The target is peptide methionine sulfoxide reductase from Mycobacteriaceae.

Target sequence: MVERVPEGWTRAIYNGRTYGLARTTRAGGRSIAIFAEELGGTDLISANVYRTVAADHLRACEMPTAKVLAFLRAWTPA

Starting nanobody, numbered sequentially along the chain: QVQLVESGGGLAKPGGSLRLSCVATGTSLRNSFLGWYRQAPGKDRELVAEIAAGGERYYADSVKGRFTISRDDAKNAVYLQMSDLKSEDTAVYYCNIFRFRRGGERLSAVDYWGQGTRVTVSS

Modelled complex:
Amino acid sequence: MVERVPEGWTRAIYNGRTYGLARTTRAGGRSIAIFAEELGGTDLISANVYRTVAADHLRACEMPTAKVLAFLRAWTPA
Amino acid sequence: QVQLVESGGGLAKPGGSLRLSCVATGTSLRNSFLGWYRQAPGKDRELVAEIAAGGERYYADSVKGRFTISRDDAKNAVYLQMSDLKSEDTAVYYCNIFRFRRGGERLSAVDYWGQGTRVTVSS
Repeated sequence: MVERVPEGWTRAIYNGRTYGLARTTRAGGRSIAIFAEELGGTDLISANVYRTVAADHLRACEMPTAKVLAFLRAWTPA
Repeated sequence: QVQLVESGGGLAKPGGSLRLSCVATGTSLRNSFLGWYRQAPGKDRELVAEIAAGGERYYADSVKGRFTISRDDAKNAVYLQMSDLKSEDTAVYYCNIFRFRRGGERLSAVDYWGQGTRVTVSS
């Protein structure tokens, strides 16, 4: 799911709106930070993915996990 | 101008406790991921614990149940309560602030690091 997001910054489309989408890989690959902001609007996506040998663990920042997952499933390159 | 100052390290015996503190100046901790990393001699720096702006916490498997991270944004501080210390916890512990910052129309990653505080666990 997060694998579709390229490292660095990219423009994304989600629900007919344009977002700036950023990914930064940290901690030797064990942590992936995700941030998206609606261009010309106020919507935000903020989360971190923590990778273990067994699983990825998503932690949303000040928003429901479902909101982040919906974005990560449905965004498309602009 | 951003400065992170760690404190609370020192010598502990196995089973003991220490509380690390990190105070930031020159920036707000709002909208940031705050973390503790550690580096043992001859090893790579590793993530120990992280707390998001919304209070969600992450712990490395090796410290789960023994360490607790917390934040106090009003005091511009992040803490690591370490309990049931083991010799393998011996390391220099670093405070980290991470966030995205807008530069024009794009976002970039920003990390700030402290100088570290040494924790030694030995009998």

All structures and binding outcomes here come from prediction, and none has been measured.

## Mutant 1: F98D and F100G

In the nanobody's CDR3, F98 rests on target T24, R26 and A33, and F100 on target A22, T24, A33 and F35. Where does the F98D/F100G mutant land relative to the starting design?

Far below it in predicted binding, with no reliable pose. Removing both rings probably strips away the main nonpolar cover for these target strands, though their separate roles are unresolved.

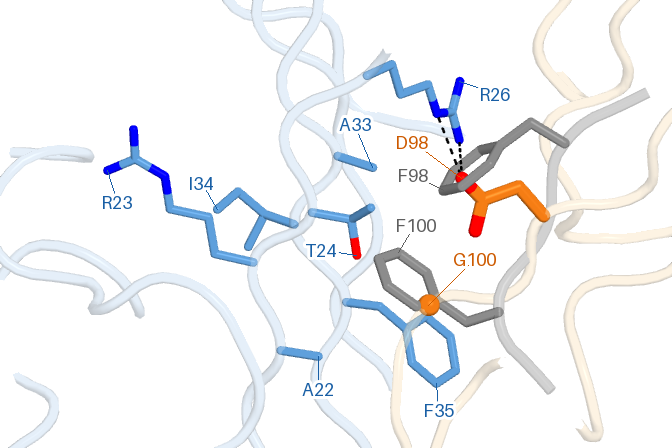
F98D and F100G near target T24, R26, A33 and F35, with old side chains gray, new ones orange and target residues blue. These views use one predicted model apiece and draw its polar contacts as dashes; the text goes by what most predictions agree on, which may be fewer bonds.

## Mutant 2: F33V, N96K and E105Y

F33 in CDR1 touches target N48. In CDR3, N96 hydrogen-bonds to target R26 and E105 forms a salt bridge with target R11. Do F33V, N96K and E105Y together gain or lose affinity?

They lose a great deal of predicted affinity, and no convincing complex forms. A lysine facing R26 could be repelled, but any of the three substitutions may contribute.

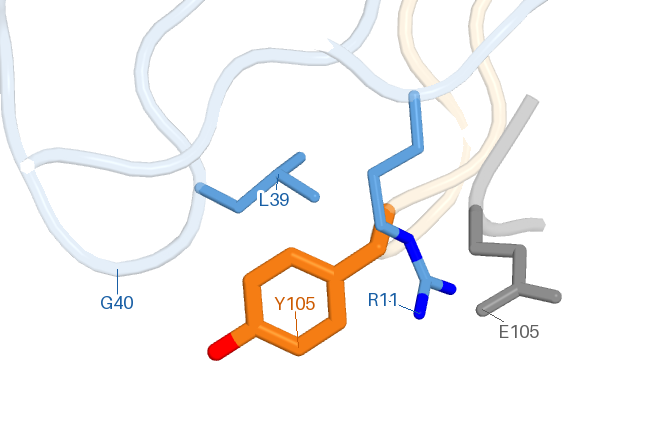
E105Y, overlaid on the earlier design's pose, near target R11 and L39.

## Mutant 3: S32P, A53P and L107P

S32 in CDR1 has no lasting target contact, A53 in CDR2 grazes target C61 and E62, and L107 in CDR3 lies against target W9, A22 and F35. Does combining S32P, A53P and L107P favour binding or disfavour it?

The prediction disfavours it. P32 stays clear of the target, P53 meets C61, and P107 keeps W9 and F35 while trading A22 for G20. Nanobody R102 also reaches target L44. Proline restricts the backbone, so one of these loops may be strained.

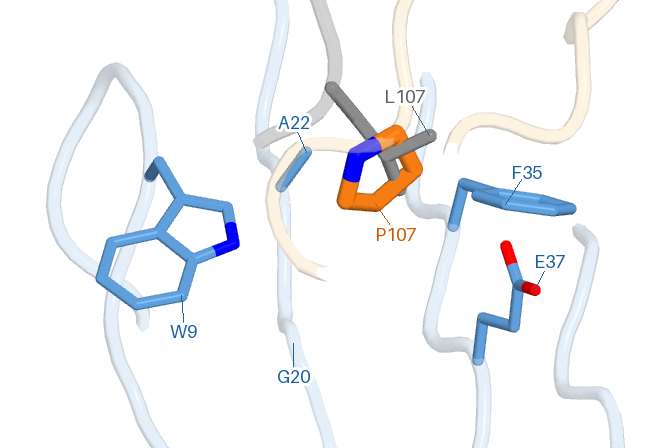
L107P beside target W9, G20, A22 and F35.

## Mutant 4: S32A, F33N and F100Y

S32 makes no stable contact, F33 leans on target N48, and F100 covers target A22, T24, A33 and F35. Can a mutant with S32A, F33N and F100Y out-bind the starting design?

Yes, it is predicted to, and it becomes the working design. A32 remains off the target, while N33 hydrogen-bonds to N48. Y100 keeps the ring contacts and adds hydrogen bonds to T24 and the backbone of target A33. Better polar pairing may explain the gain, but no single substitution can be credited.

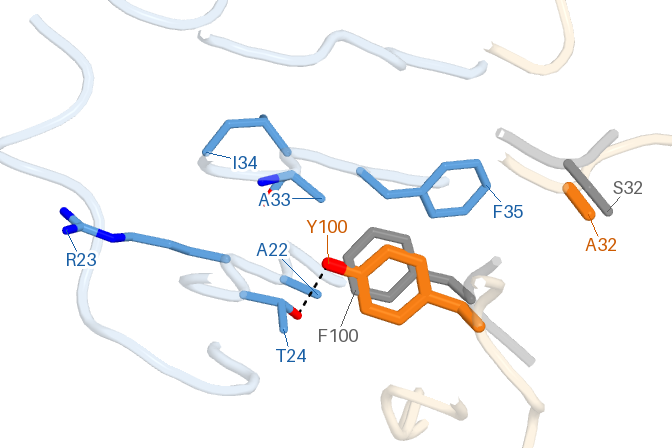
F100Y and S32A, with target A22, T24, A33 and F35.

## Mutant 5: Y58V, F98M and E105F

Y58 in CDR2 sits against target Y50, and F98 against target T24, R26 and A33. E105 pairs with target R11 and touches W9 and L39. Do Y58V, F98M and E105F help, hurt or make no difference?

They hurt predicted binding badly, leaving no dependable pose. Valine and methionine are nonpolar but lack the flat faces of the rings they replace, which may matter here. The bulky F105 could also be responsible.

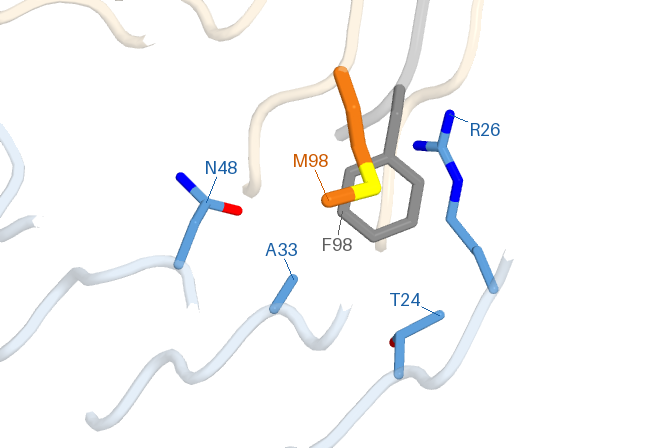
F98M near target T24, R26, A33 and N48.

## Mutant 6: A53P

In the working design, A53 only brushes target E62. How does A53P alone change affinity?

It probably raises it, by prediction, and is carried forward. P53 lightly touches target C61 and E62, which hardly explains the gain; proline may instead steady CDR2 in a useful shape. The loss in mutant 3 therefore more likely came from S32P or L107P.

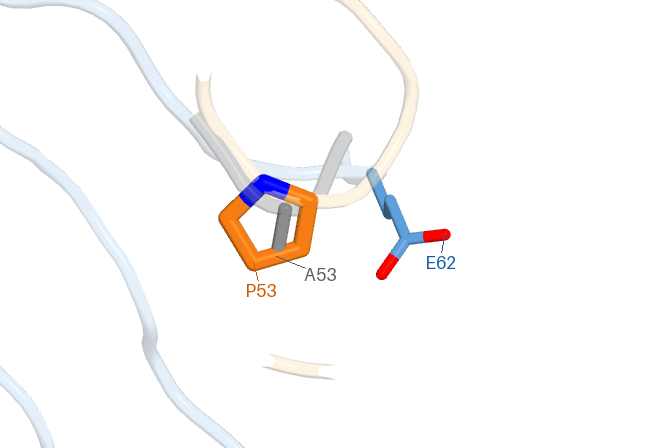
A53P beside target E62.

## Mutant 7: R57T and A109P

The backbone of R57 in CDR2 hydrogen-bonds to target R59, and A109 in CDR3 contacts target T24. Where does the R57T/A109P mutant land relative to the working design?

Above it in predicted binding, so both substitutions are kept. T57 only skims R59, P109 retains T24, and nanobody E105 gains a backbone hydrogen bond to target W9. Stiffening CDR3 or removing a positive charge near R59 might help, but neither is tested alone.

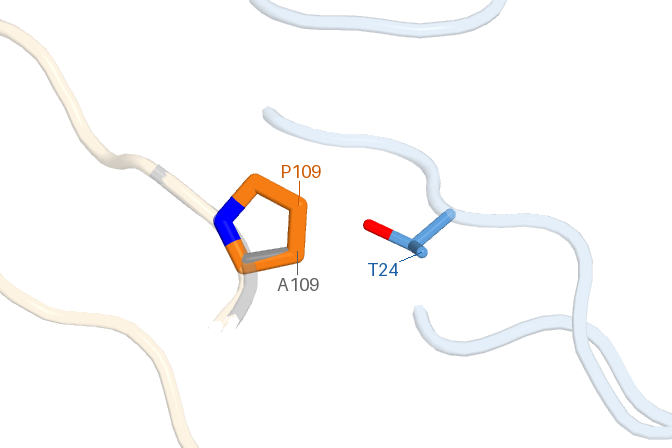
A109P beside target T24.

## Mutant 8: N96I

N96, at the base of CDR3, hydrogen-bonds to target R26. Does N96I gain or lose affinity?

It loses heavily in the prediction, and the nanobody finds no credible placement. Isoleucine is branched and cannot accept a hydrogen bond, so R26 probably needs a compact polar partner here. That also fits the result for the mutant carrying N96K.

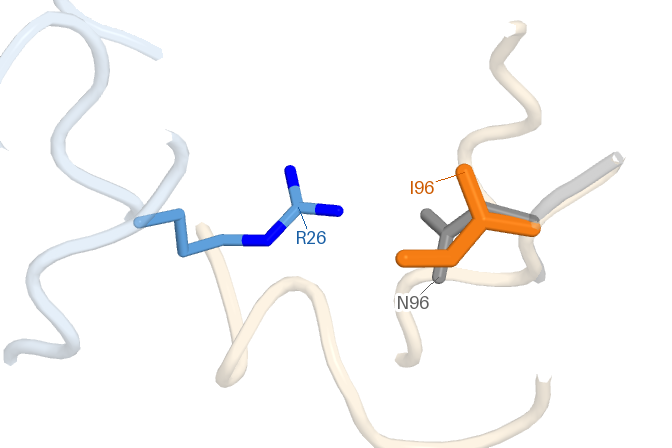
N96I, overlaid on the earlier design's pose, beside target R26.

## Mutant 9: Y100F

Y100 covers target A22, T24, A33 and F35, with hydrogen bonds to T24 and to the backbone of T24 and A33. Does Y100F favour binding or disfavour it?

Neither, the prediction suggests, and Y100 stays. F100 loses the hydrogen bonds but covers the same residues, so the ring appears to matter more than the hydroxyl. This hints that mutant 4 owed its gain to S32A, F33N or both.

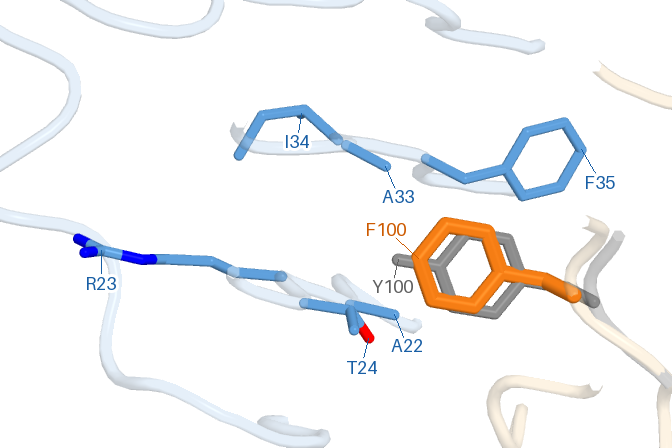
Y100F against target A22, T24, A33 and F35.

## Mutant 10: E50I

E50 in CDR2 forms a salt bridge with target R26, and both touches and hydrogen-bonds to target Y50. Can the E50I mutant out-bind the working design?

No, it is predicted to fall far short, without a trustworthy pose. Isoleucine supplies neither the charge nor the hydrogen bond, probably leaving both target residues without an important partner.

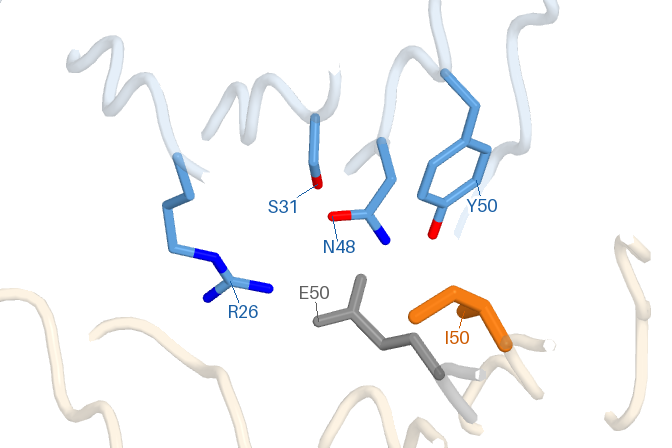
E50I near target R26, N48 and Y50.

## Mutant 11: N96Y, E105R and R106N

N96 hydrogen-bonds to target R26. E105 engages target W9, R11 and L39, and its neighbour R106 lies on W9. Do N96Y, E105R and R106N help, hurt or make no difference?

They hurt predicted binding severely. Y96 touches R26 without the hydrogen bond, R105 drifts off the target, and N106 keeps W9. Nanobody D111 loses its salt bridge to R26, and a new one between nanobody E56 and target R59 does not compensate. Disruption around R26 is a likely cause, although R11 may also repel R105.

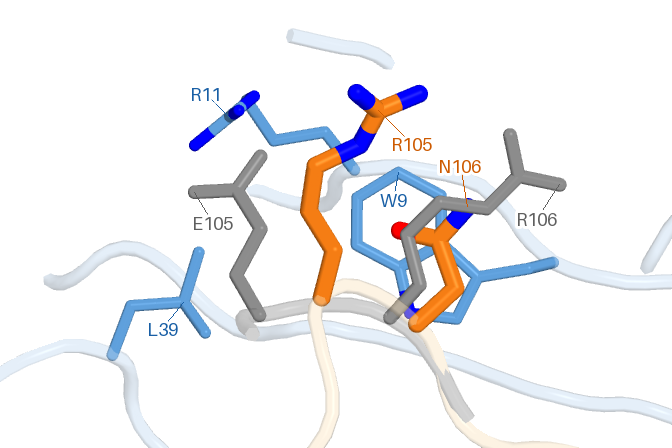
E105R and R106N near target W9, R11 and L39.

## Mutant 12: N33H

N33 in CDR1 hydrogen-bonds to target N48. How does N33H change affinity?

It probably lowers it sharply, according to the prediction. H33 still bonds to N48, but nanobody Y100 loses its hydrogen bonds to the target backbone and L107 leaves target W9. Histidine may satisfy N48 only by shifting the nanobody. Size alone is an incomplete explanation, since the starting design accommodates phenylalanine here.

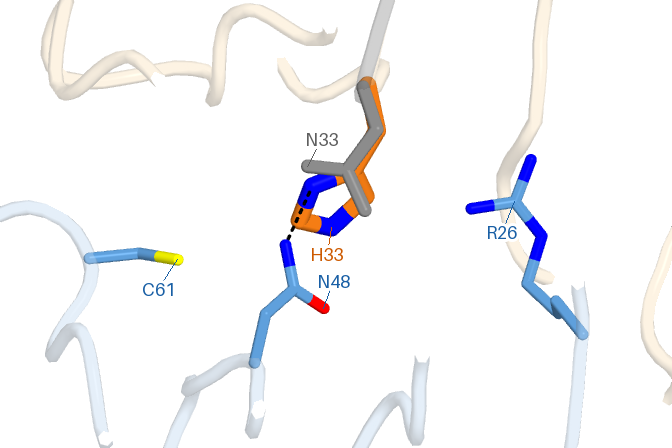
N33H near target R26, N48 and C61.

## Mutant 13: N31R and L107I

N31 in CDR1 grazes target E62, while L107 rests on target W9, A22, F35 and E37. Where does the N31R/L107I mutant land relative to the working design?

On par in predicted binding, so neither substitution is kept. R31 brushes target E37 and L44, and I107 holds W9, A22 and F35 while trading E37 for G20. Nanobody P53 gains target C61, L47 leaves target Y50, and D111 loses its salt bridge to target R26. Isoleucine seems an adequate nonpolar stand-in for leucine.

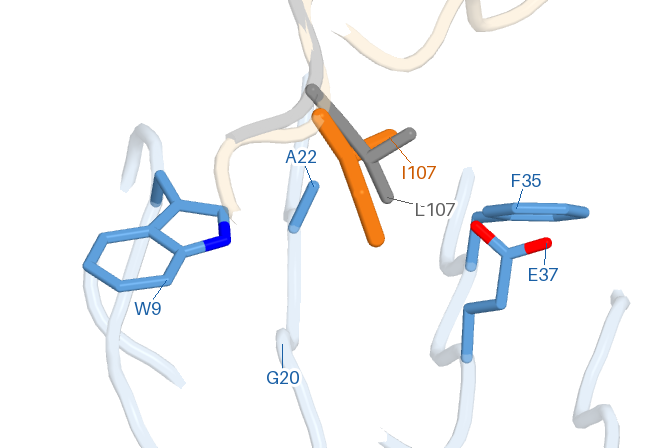
L107I beside target W9, G20, A22 and F35.

## Mutant 14: Y58H, R102S and L107N

Y58 contacts target Y50, R102 in CDR3 forms a salt bridge with target E37, and L107 fills the patch around target W9 and F35. Do Y58H, R102S and L107N gain or lose affinity?

They lose much of the predicted affinity, and the complex has no well-defined pose. The mutant shrinks a ring, removes a charge pair and puts an amide on a nonpolar patch. Any of these could be costly.

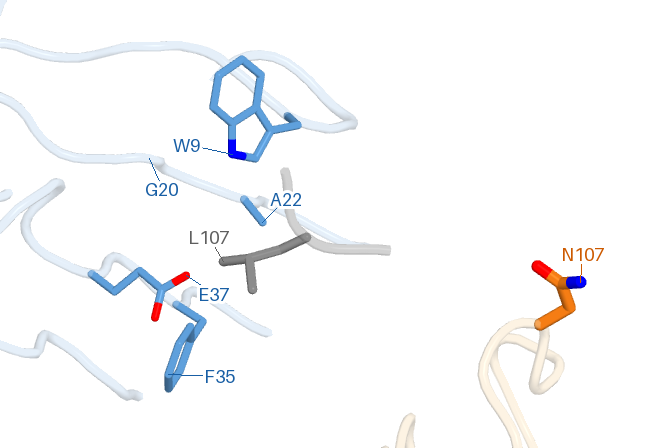
L107N, overlaid on the earlier design's pose, near target W9, A22 and F35.

## Mutant 15: N31R and R101I

N31 makes only glancing contact with target E62, and R101 in CDR3 has no persistent target partner. Does pairing N31R with R101I favour binding or disfavour it?

Neither, it seems from the prediction, and the working design stands. R31 forms a salt bridge with target E37 and lies against F35 and L44, while I101 stays unengaged. Nanobody P53 gains target C61, but L47 loses target Y50 and L107 loses E37. The gains and losses may cancel, or E37 may need no partner beyond nanobody R102.

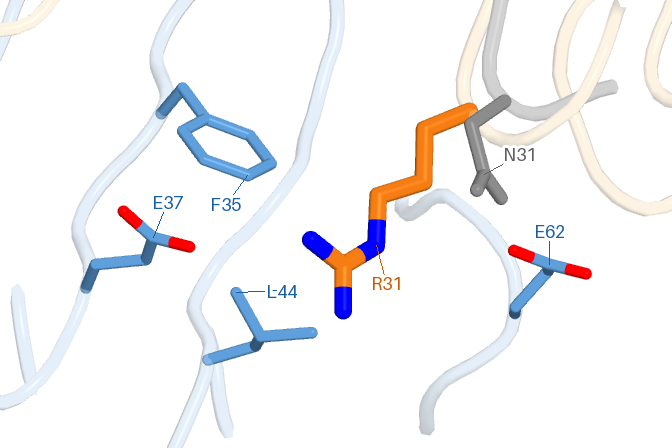
N31R near target F35, E37, L44 and E62.

## Mutant 16: E105G

E105 forms a salt bridge with target R11, touches W9 and L39, and bonds to W9 through the backbone. Can the E105G mutant out-bind the working design?

No, the prediction is a tie, and E105 stays. G105 retains only a faint touch on W9, so the glutamate's contacts appear dispensable. Their loss alone is unlikely to explain mutants 2, 5 and 11, though a bulky or positive replacement could still do harm.

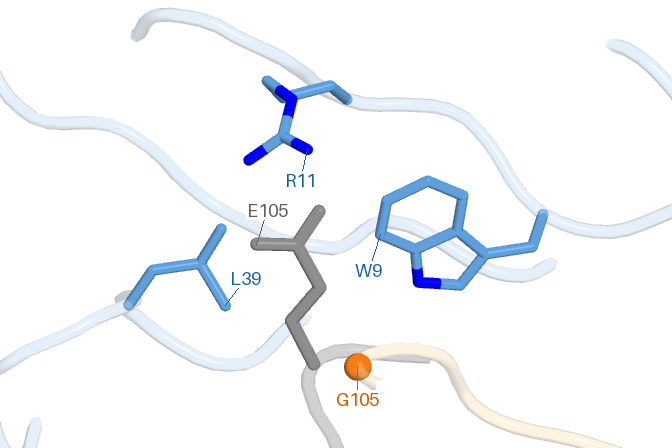
E105G near target W9, R11 and L39.

## Mutant 17: P53Q, G54V and R102I

In CDR2, P53 rests against target E62 and G54 skims it. R102 pairs with target E37. Do P53Q, G54V and R102I help, hurt or make no difference?

They hurt predicted binding greatly. Q53 hydrogen-bonds to E62, V54 presses against it, and I102 contacts target F35 in place of the salt bridge. Nanobody E105 also loses several contacts, though mutant 16 suggests those matter little. The missing charge pair or a reshaped CDR2 is the more plausible cause.

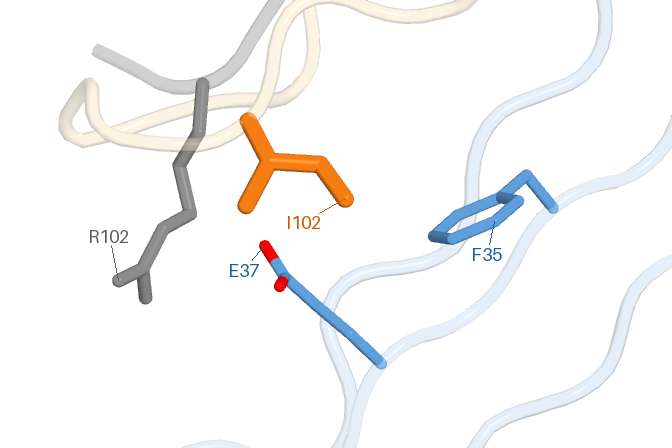
R102I beside target F35 and E37.

## What this target wants

The best design is mutant 7, carrying S32A, F33N, A53P, R57T, F100Y and A109P. It is predicted to bind far better than the starting nanobody, with a confidently modelled interface.

Final sequence: QVQLVESGGGLAKPGGSLRLSCVATGTSLRNANLGWYRQAPGKDRELVAEIAPGGETYYADSVKGRFTISRDDAKNAVYLQMSDLKSEDTAVYYCNIFRYRRGGERLSPVDYWGQGTRVTVSS

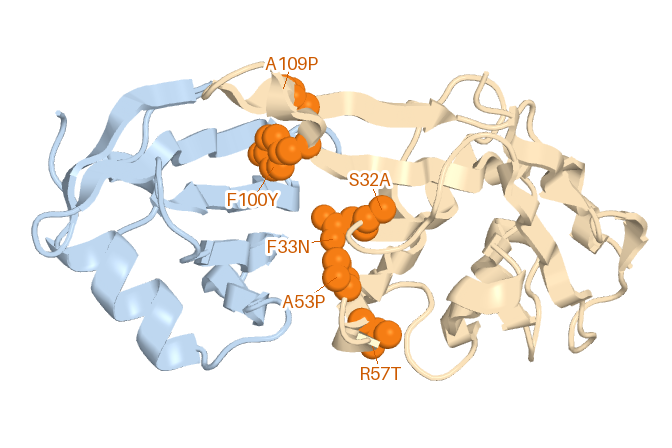
The final complex, with the target pale blue, the nanobody pale orange and side chains that differ from the start as orange spheres.

The predictions favour polar partners around target R26: glutamate at nanobody position 50, which also bonds to target Y50, and asparagine at 96. Isoleucine at either position is enough to undo the modelled complex. For target N48, they favour asparagine over histidine at nanobody position 33.

They also favour nonpolar cover across target W9, A22, T24, A33 and F35, with phenylalanine or tyrosine at nanobody position 100 and leucine or isoleucine at 107. Nanobody F98, Y58 and R102 look worth keeping, though each is changed only alongside other substitutions. Proline suits position 53, and the T57/P109 pair is favoured together.

Nanobody positions 31, 101 and 105 tolerate the changes in the tied mutants, with no predicted gain. The predictions argue against removing the central rings, depriving R26 of its closest partners, or assuming that every added hydrogen bond or salt bridge strengthens binding.